Mutations in a nanobody against a HIRAN domain-containing protein

The target, a HIRAN domain-containing protein from Gammaproteobacteria: MPQLFVAEPDIPPLHLSLAGFQYHRAEGIWPFLRPGLELRLRREPWNRHDPLAVAVYYRREKLGYLPRTDNAAVARWLDQGRTLRASIAGLAEGGYPRGRVQLRVQLTHGAPVLS

The starting nanobody (VHH): QVQLQESGGGLVQPGGSLRLSCAASGFTFSDNWMYWVRQAPEKGLEWVSTIKEDNDDTYYADSVKGRFTVSRDNAKNTLYLQMNSLKPEDAAQYYCAKDRGINVGIANLYRGQGTQVTVSS

In silico complex, binder last:
Amino acid sequence: MPQLFVAEPDIPPLHLSLAGFQYHRAEGIWPFLRPGLELRLRREPWNRHDPLAVAVYYRREKLGYLPRTDNAAVARWLDQGRTLRASIAGLAEGGYPRGRVQLRVQLTHGAPVLS
Amino acid sequence: QVQLQESGGGLVQPGGSLRLSCAASGFTFSDNWMYWVRQAPEKGLEWVSTIKEDNDDTYYADSVKGRFTVSRDNAKNTLYLQMNSLKPEDAAQYYCAKDRGINVGIANLYRGQGTQVTVSS
Repeated sequence: MPQLFVAEPDIPPLHLSLAGFQYHRAEGIWPFLRPGLELRLRREPWNRHDPLAVAVYYRREKLGYLPRTDNAAVARWLDQGRTLRASIAGLAEGGYPRGRVQLRVQLTHGAPVLS
Repeated sequence: QVQLQESGGGLVQPGGSLRLSCAASGFTFSDNWMYWVRQAPEKGLEWVSTIKEDNDDTYYADSVKGRFTVSRDNAKNTLYLQMNSLKPEDAAQYYCAKDRGINVGIANLYRGQGTQVTVSS
């Protein structure tokens, strides 16, 4: 049937506010956070509060999650094996734990890494 | 070069047990979260279990909780899955897997060749 539908060549980046930052022990890394820094996304299928949970990390430190209200597309892309880049788009002043971290999540073009 | 080699699959009757092993090389095993995923015929990959860097941080899919136990031996670079009380719906190709770096979803894990588990009378 129709494959119409066709690989979308470009999808605009998603801009999301990091959720849950104040509940994670990120005080030691706050001074190192800068716009443009690359972040890690990890699916948490075991998360009992949100089966679509996507955790956000810098190095080994969990910073929080993608917002529950806005994480479905990213969770789906990760579950499909699509290639993503996530980075800090901006930081609002306030320092840890009151500072806010703005994220940019971009679907990138590449072959799935799993077949 | 990353290599993951699963073993221990086989044919077992319902209610039986199997222990899967996964020999890992080509990366720092003790620094990596490890996963078990499975795939039944004509189905997508299903997450089974995750273990963080040590044996204290383990997670299971609801369908296997209480029956399966994941563990690791970091000195031997080996991941294990003890499967008890096996059911026909557990029959699948089982894969040992690790993350590939920045983006970790179940479908983009680096997985081995797998080992087949068959459950039938």

The site has three parts. Target loop residues P45 and W46 meet a mostly aromatic patch formed by binder W33, W47, T50 and Y59. The target strand from R40 to R43 pairs with the CDR3 backbone and forms salt bridges with binder D99. Later CDR3 residues lie against the end of a target helix, L78 to Q80, and the following G81.

Numbering is sequential along each chain and follows no antibody scheme. All structures and outcomes here are computed, and none is measured. Each design is made from, and compared with, the best so far, called the incumbent.

Design 1. N108V puts a hydrophobic side chain in place of a CDR3 amide that rests on target G81. The mutation is predicted to diminish binding sharply, and the nanobody can no longer be placed reliably. This spot just past the helix may prefer a polar group.

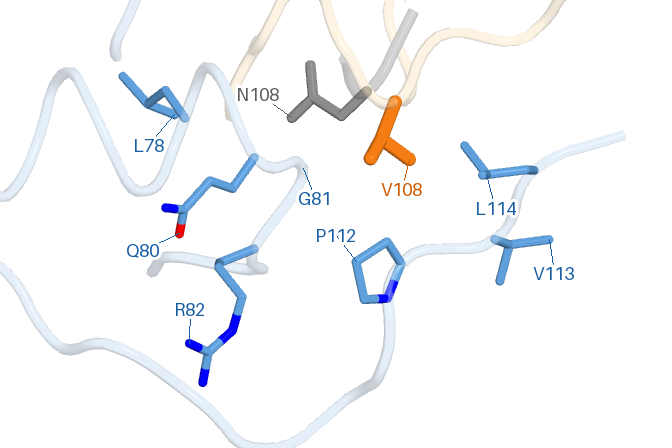
N108V near target Q80, G81 and R82, with the old side chain gray, the new one orange and target residues blue. Each close-up shows one of several predicted models, with close polar atoms joined by dashes; the text goes by what most predictions agree on, which may be fewer bonds.

Design 2. I102Q alters a CDR3 residue that lies against target R40 and shares a backbone hydrogen bond with target L41. The design is superior by the score and becomes the incumbent. Q102 only grazes those two residues, so the contacts do not explain the gain.

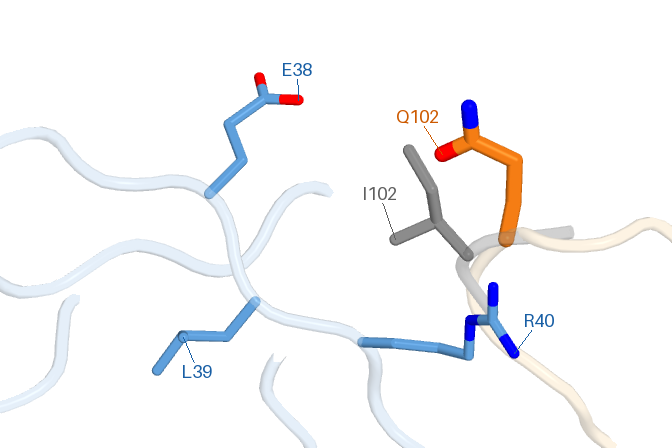
I102Q beside target E38, L39 and R40.

Design 3. V104L+G105L enlarges two CDR3 neighbours. V104 pairs with the backbone of target L41 and R43 and leans on R42, while G105 skims target R43 and L78. Predicted binding is greatly diminished, and no dependable complex emerges. Extra bulk may disrupt the strand pairing, though either leucine could be responsible.

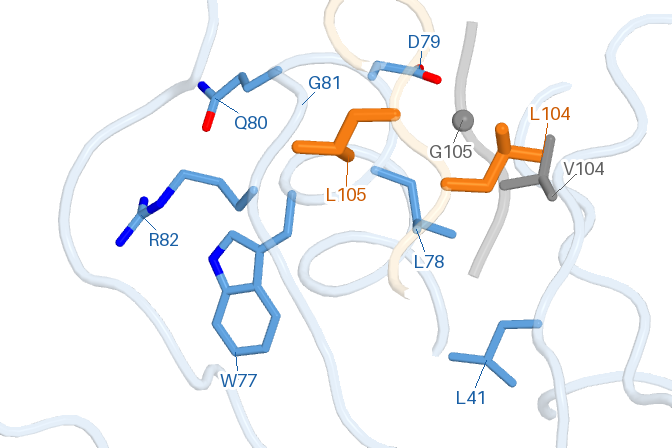
V104L+G105L overlaid on the incumbent's pose, near target L41, L78 and D79.

Design 4. D99L removes the CDR3 carboxylate that forms a salt bridge with target R42. By the score it is far inferior, with no reliable binding mode. Leucine is similar in size but cannot balance the arginine's charge, which probably accounts for the loss.

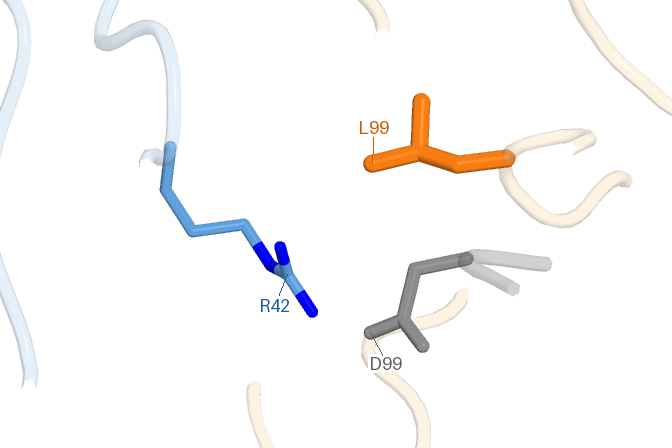
D99L facing target R42.

Design 5. E53W+N103M replaces a CDR2 glutamate salt-bridged to target R60 and a CDR3 asparagine that touches target L41 and L84 and hydrogen-bonds to their backbones. Predicted binding is about unchanged, so the incumbent stays. W53 lies on target R60, M103 contacts target L41, L78, L84 and R85, and binder Q102 and V104 gain contacts with the strand. The added packing may just offset the lost polar bonds.

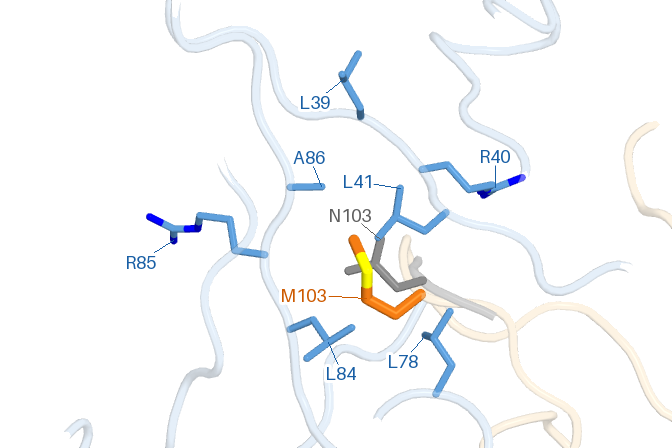
N103M among target L41, L78, L84 and R85.

Design 6. A107V+N108D changes CDR3 where A107 sits against target Q80 and N108 brushes target G81 and R82. The pair is predicted to diminish binding severely, leaving the docking uncertain. Crowding at the helix end and the new negative charge are both plausible causes.

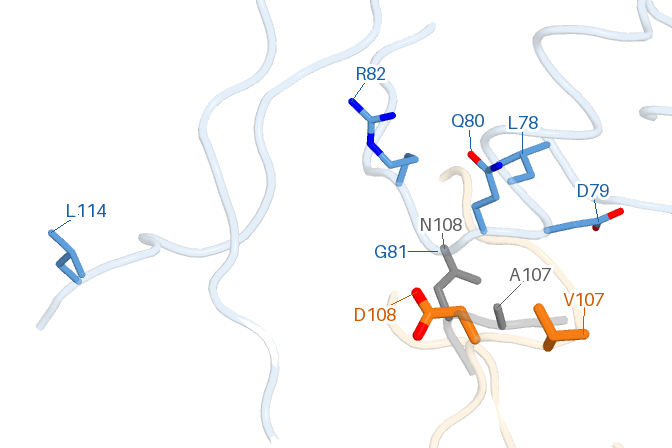
A107V+N108D near target Q80, G81 and R82.

Design 7. N103I trades the amide bonded to the backbone of target L41 and L84 for a branched hydrocarbon. It scores about level with the incumbent and is not kept. I103 still touches both leucines, binder Q102 regains its backbone bond to target L41, and binder W33 loses contact with target Y57. The amide's hydrogen bonds appear replaceable.

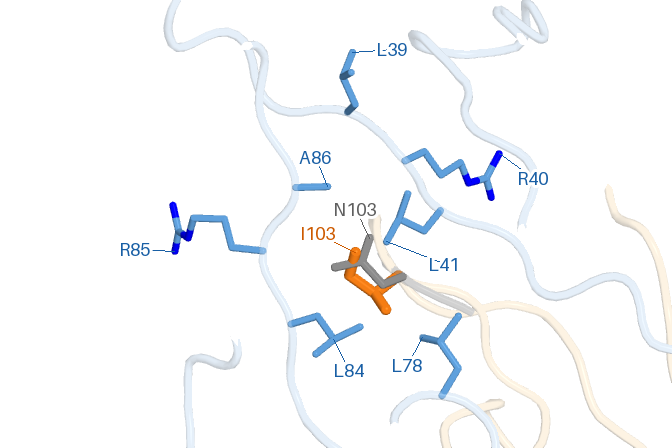
N103I beside target L41 and L84.

Design 8. G105D+N108S adds a charge at a glycine lightly touching target R43 and L78, and shortens the residue near target G81 and R82. The result is far inferior by the score and has no trustworthy placement. Aspartate may lack room or be repelled by target D79, but the serine's share is unknown.

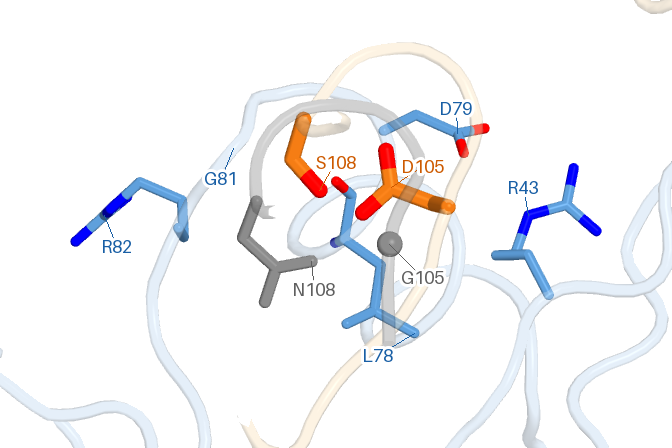
G105D+N108S with target R43, L78, D79 and G81.

Design 9. I106T makes a CDR3 residue on the fringe of target P45 and L78 smaller and more polar. It is predicted to diminish binding greatly, and no convincing complex forms. Such faint contacts do not explain the loss, although isoleucine might help shape the loop.

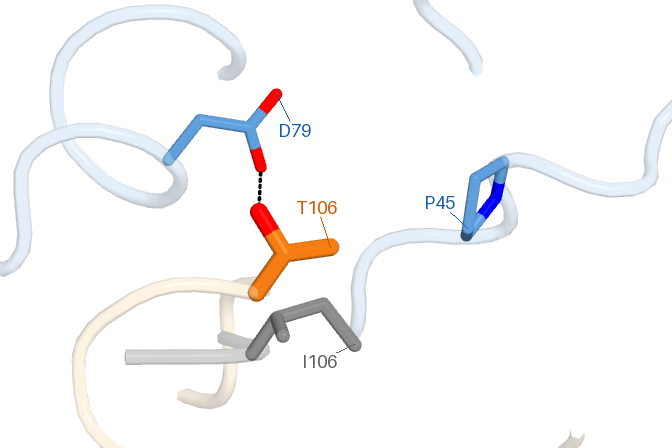
I106T near target P45 and D79.

Design 10. A107G removes the methyl group from the residue resting on target Q80. This is predicted to boost binding and is carried forward with I102Q. G107 makes a backbone-to-backbone hydrogen bond with target D79, binder Y35 gains a hydrogen bond to target R42, and binder W33 leaves target Y57. Glycine's small size and flexibility probably let the loop approach the helix end.

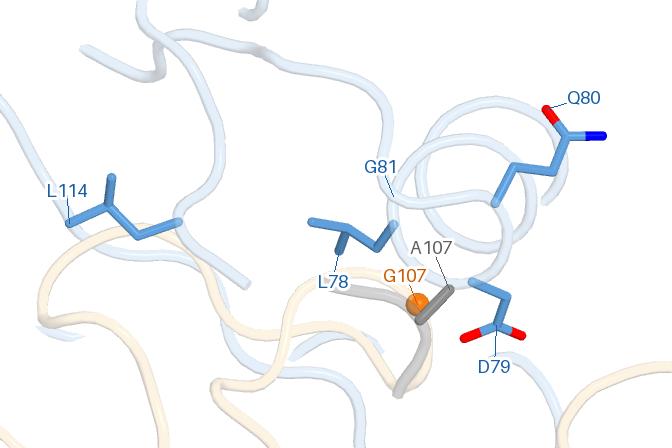
A107G beside target L78, D79 and Q80.

Design 11. Y35D+G105L replaces the CDR1 tyrosine hydrogen-bonded to target R42 and the glycine bordering target R43 and L78. The score rates it far inferior, and its docking is unresolved. G105L is suspect because design 3 shares it, but losing the tyrosine could also be costly.

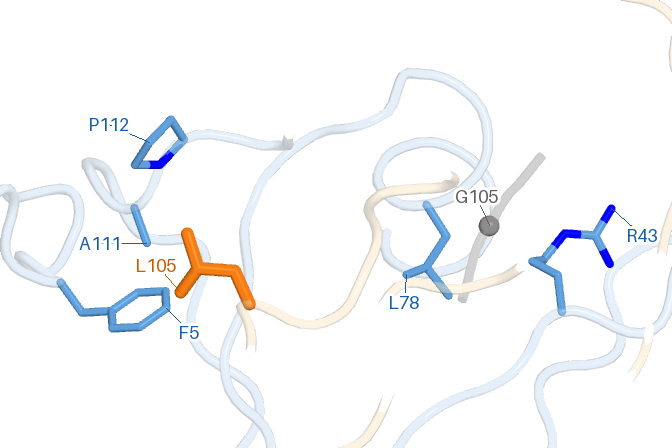
G105L overlaid on the incumbent's pose, near target F5, R43 and L78.

Design 12. T50R puts a long, charged side chain at a CDR2 position touching target W46. Predicted binding is diminished, and the mutation is dropped. R50 keeps that contact, but binder W33 loses target W46 and picks up target Y57, while binder I106 meets target D79. Arginine seems to disturb the aromatic cluster around the target tryptophan.

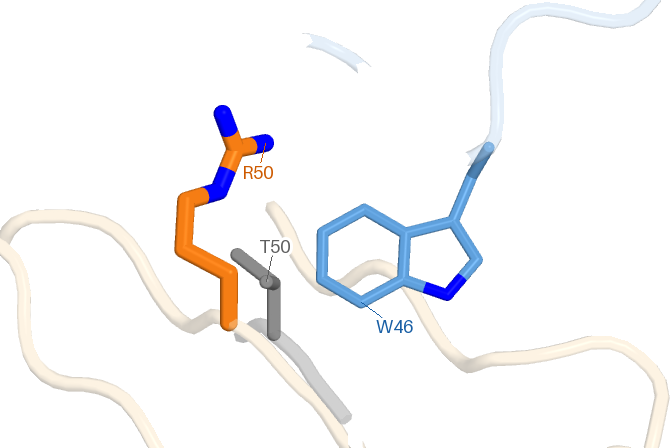
T50R next to target W46.

Design 13. V104I+N108T modifies the valine that pairs with target L41 and R43 and leans on R42, along with the asparagine on target G81. Superior by the score, this becomes the incumbent. Both new residues retain those contacts, and binder I106 gains packing and a backbone hydrogen bond with target D79. Keeping β-branching at 104 and polarity at 108 may let the loop settle closer, though neither mutation is tested alone.

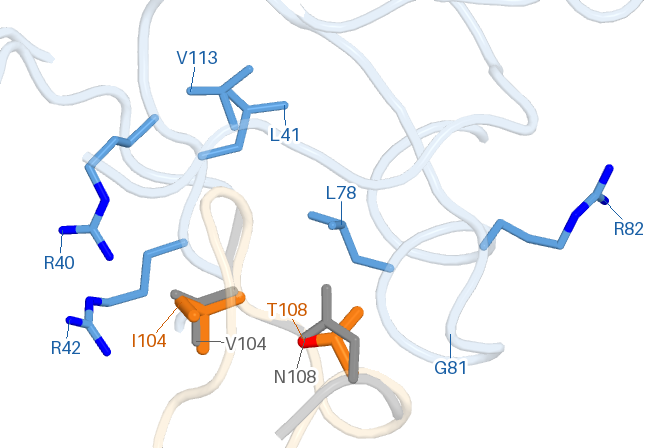
V104I+N108T with target L41, R42 and G81.

Design 14. Y35W+N103Y changes the tyrosine bonded to target R42 and the asparagine bonded to the backbone of target L41 and L84. Together they are predicted to boost binding, and both are kept. W35 joins the cluster on target P45 and W46. Y103 lies against target E38, L41, L84, R85 and A86, hydrogen-bonding to E38 and the backbone of L39 and A86. The backbone bond of binder Q102 moves from target R40 to L41. Either new ring, or both, may help by covering more surface.

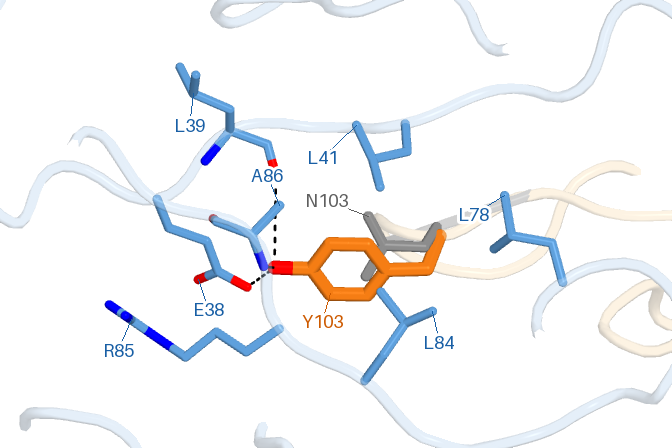
N103Y among target E38, L39, L41, L84 and A86.

Design 15. G105P stiffens CDR3 where it passes lightly over target R43, L78 and D79. The design is far inferior by the score and cannot be docked with confidence. This lone mutation suggests that the loop needs glycine's flexibility or small size, consistent with designs 3, 8 and 11.

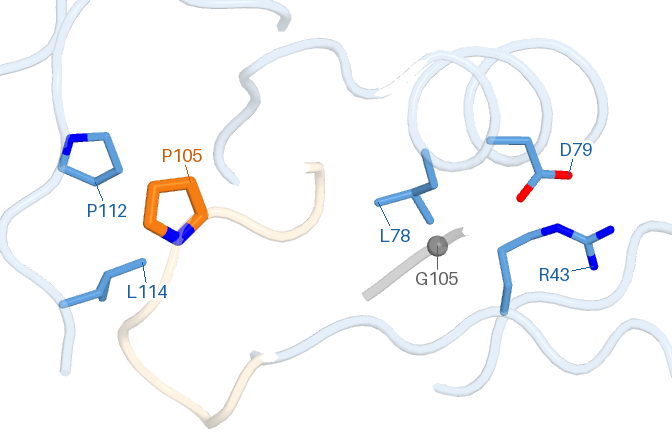
G105P overlaid on the incumbent's pose, near target R43, L78 and D79.

Design 16. G107N+T108F enlarges the glycine paired with the backbone of target L78 and D79, and the threonine touching target L78 and G81. Binding is predicted to diminish steeply, with no clear arrangement of the two proteins. One or both larger side chains probably push the loop off the helix end.

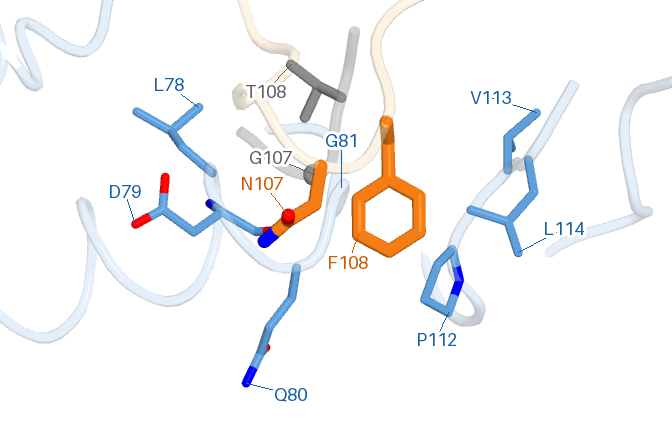
G107N+T108F near target L78, D79, Q80 and G81.

Design 17. Y103D substitutes a short acid for the ring spanning target E38, L41 and L84 to A86. By the score it is far inferior. D103 touches only target L41, bonding to its backbone. Binder D99 also loses its salt bridge to target R42, and binder Q102 its bond to target L41. Lost packing and repulsion from target E38 are likely reasons.

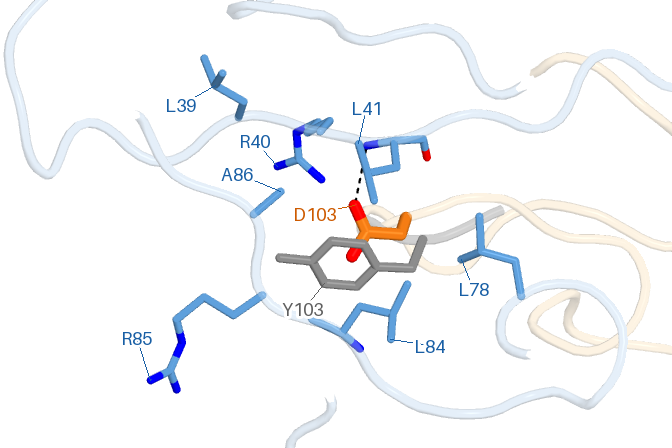
Y103D beside target L39, L41, L84 and A86.

The best overall is design 14, which carries Y35W+I102Q+N103Y+V104I+A107G+N108T. It is far superior to the start by the score, and its interface is predicted with confidence.

Its sequence: QVQLQESGGGLVQPGGSLRLSCAASGFTFSDNWMWWVRQAPEKGLEWVSTIKEDNDDTYYADSVKGRFTVSRDNAKNTLYLQMNSLKPEDAAQYYCAKDRGQYIGIGTLYRGQGTQVTVSS

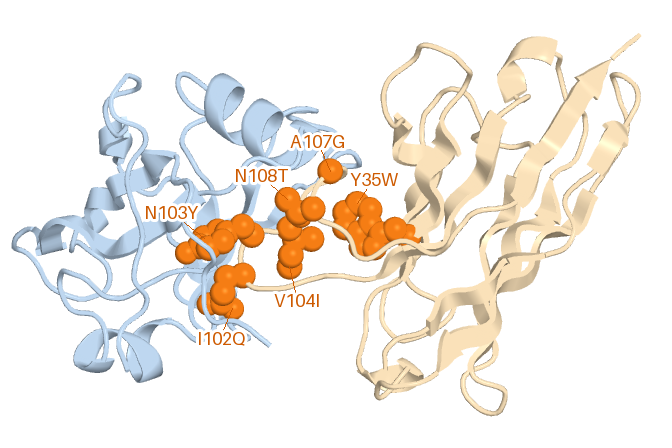
The final complex, with the target pale blue, the binder pale orange and side chains that differ from the start as orange spheres.

Against this target, the predictions favor a CDR3 that pairs with target L41 and R43 through the backbone of binder 102 and 104, with glutamine at the first and a β-branched hydrophobic residue at the second. They favor aspartate at binder 99, facing target R40 and R42. Binder 103 accepts several uncharged side chains, with tyrosine offering both broad packing and hydrogen bonds. Around target P45 and W46, the preferred surface is aromatic: binder W33, W35, W47 and Y59, alongside a small T50.

At the target's helix end, the predictions favor a compact, flexible binder loop of G105, I106 and G107, followed by a small, neutral polar residue such as T108. They argue against removing the charge at binder 99 or placing an acid at 103, arginine at 50, proline at 105, threonine at 106 or valine at 108. Other replacements for G105, and anything larger than alanine at 107, also look unfavorable, though that evidence comes only from paired mutations.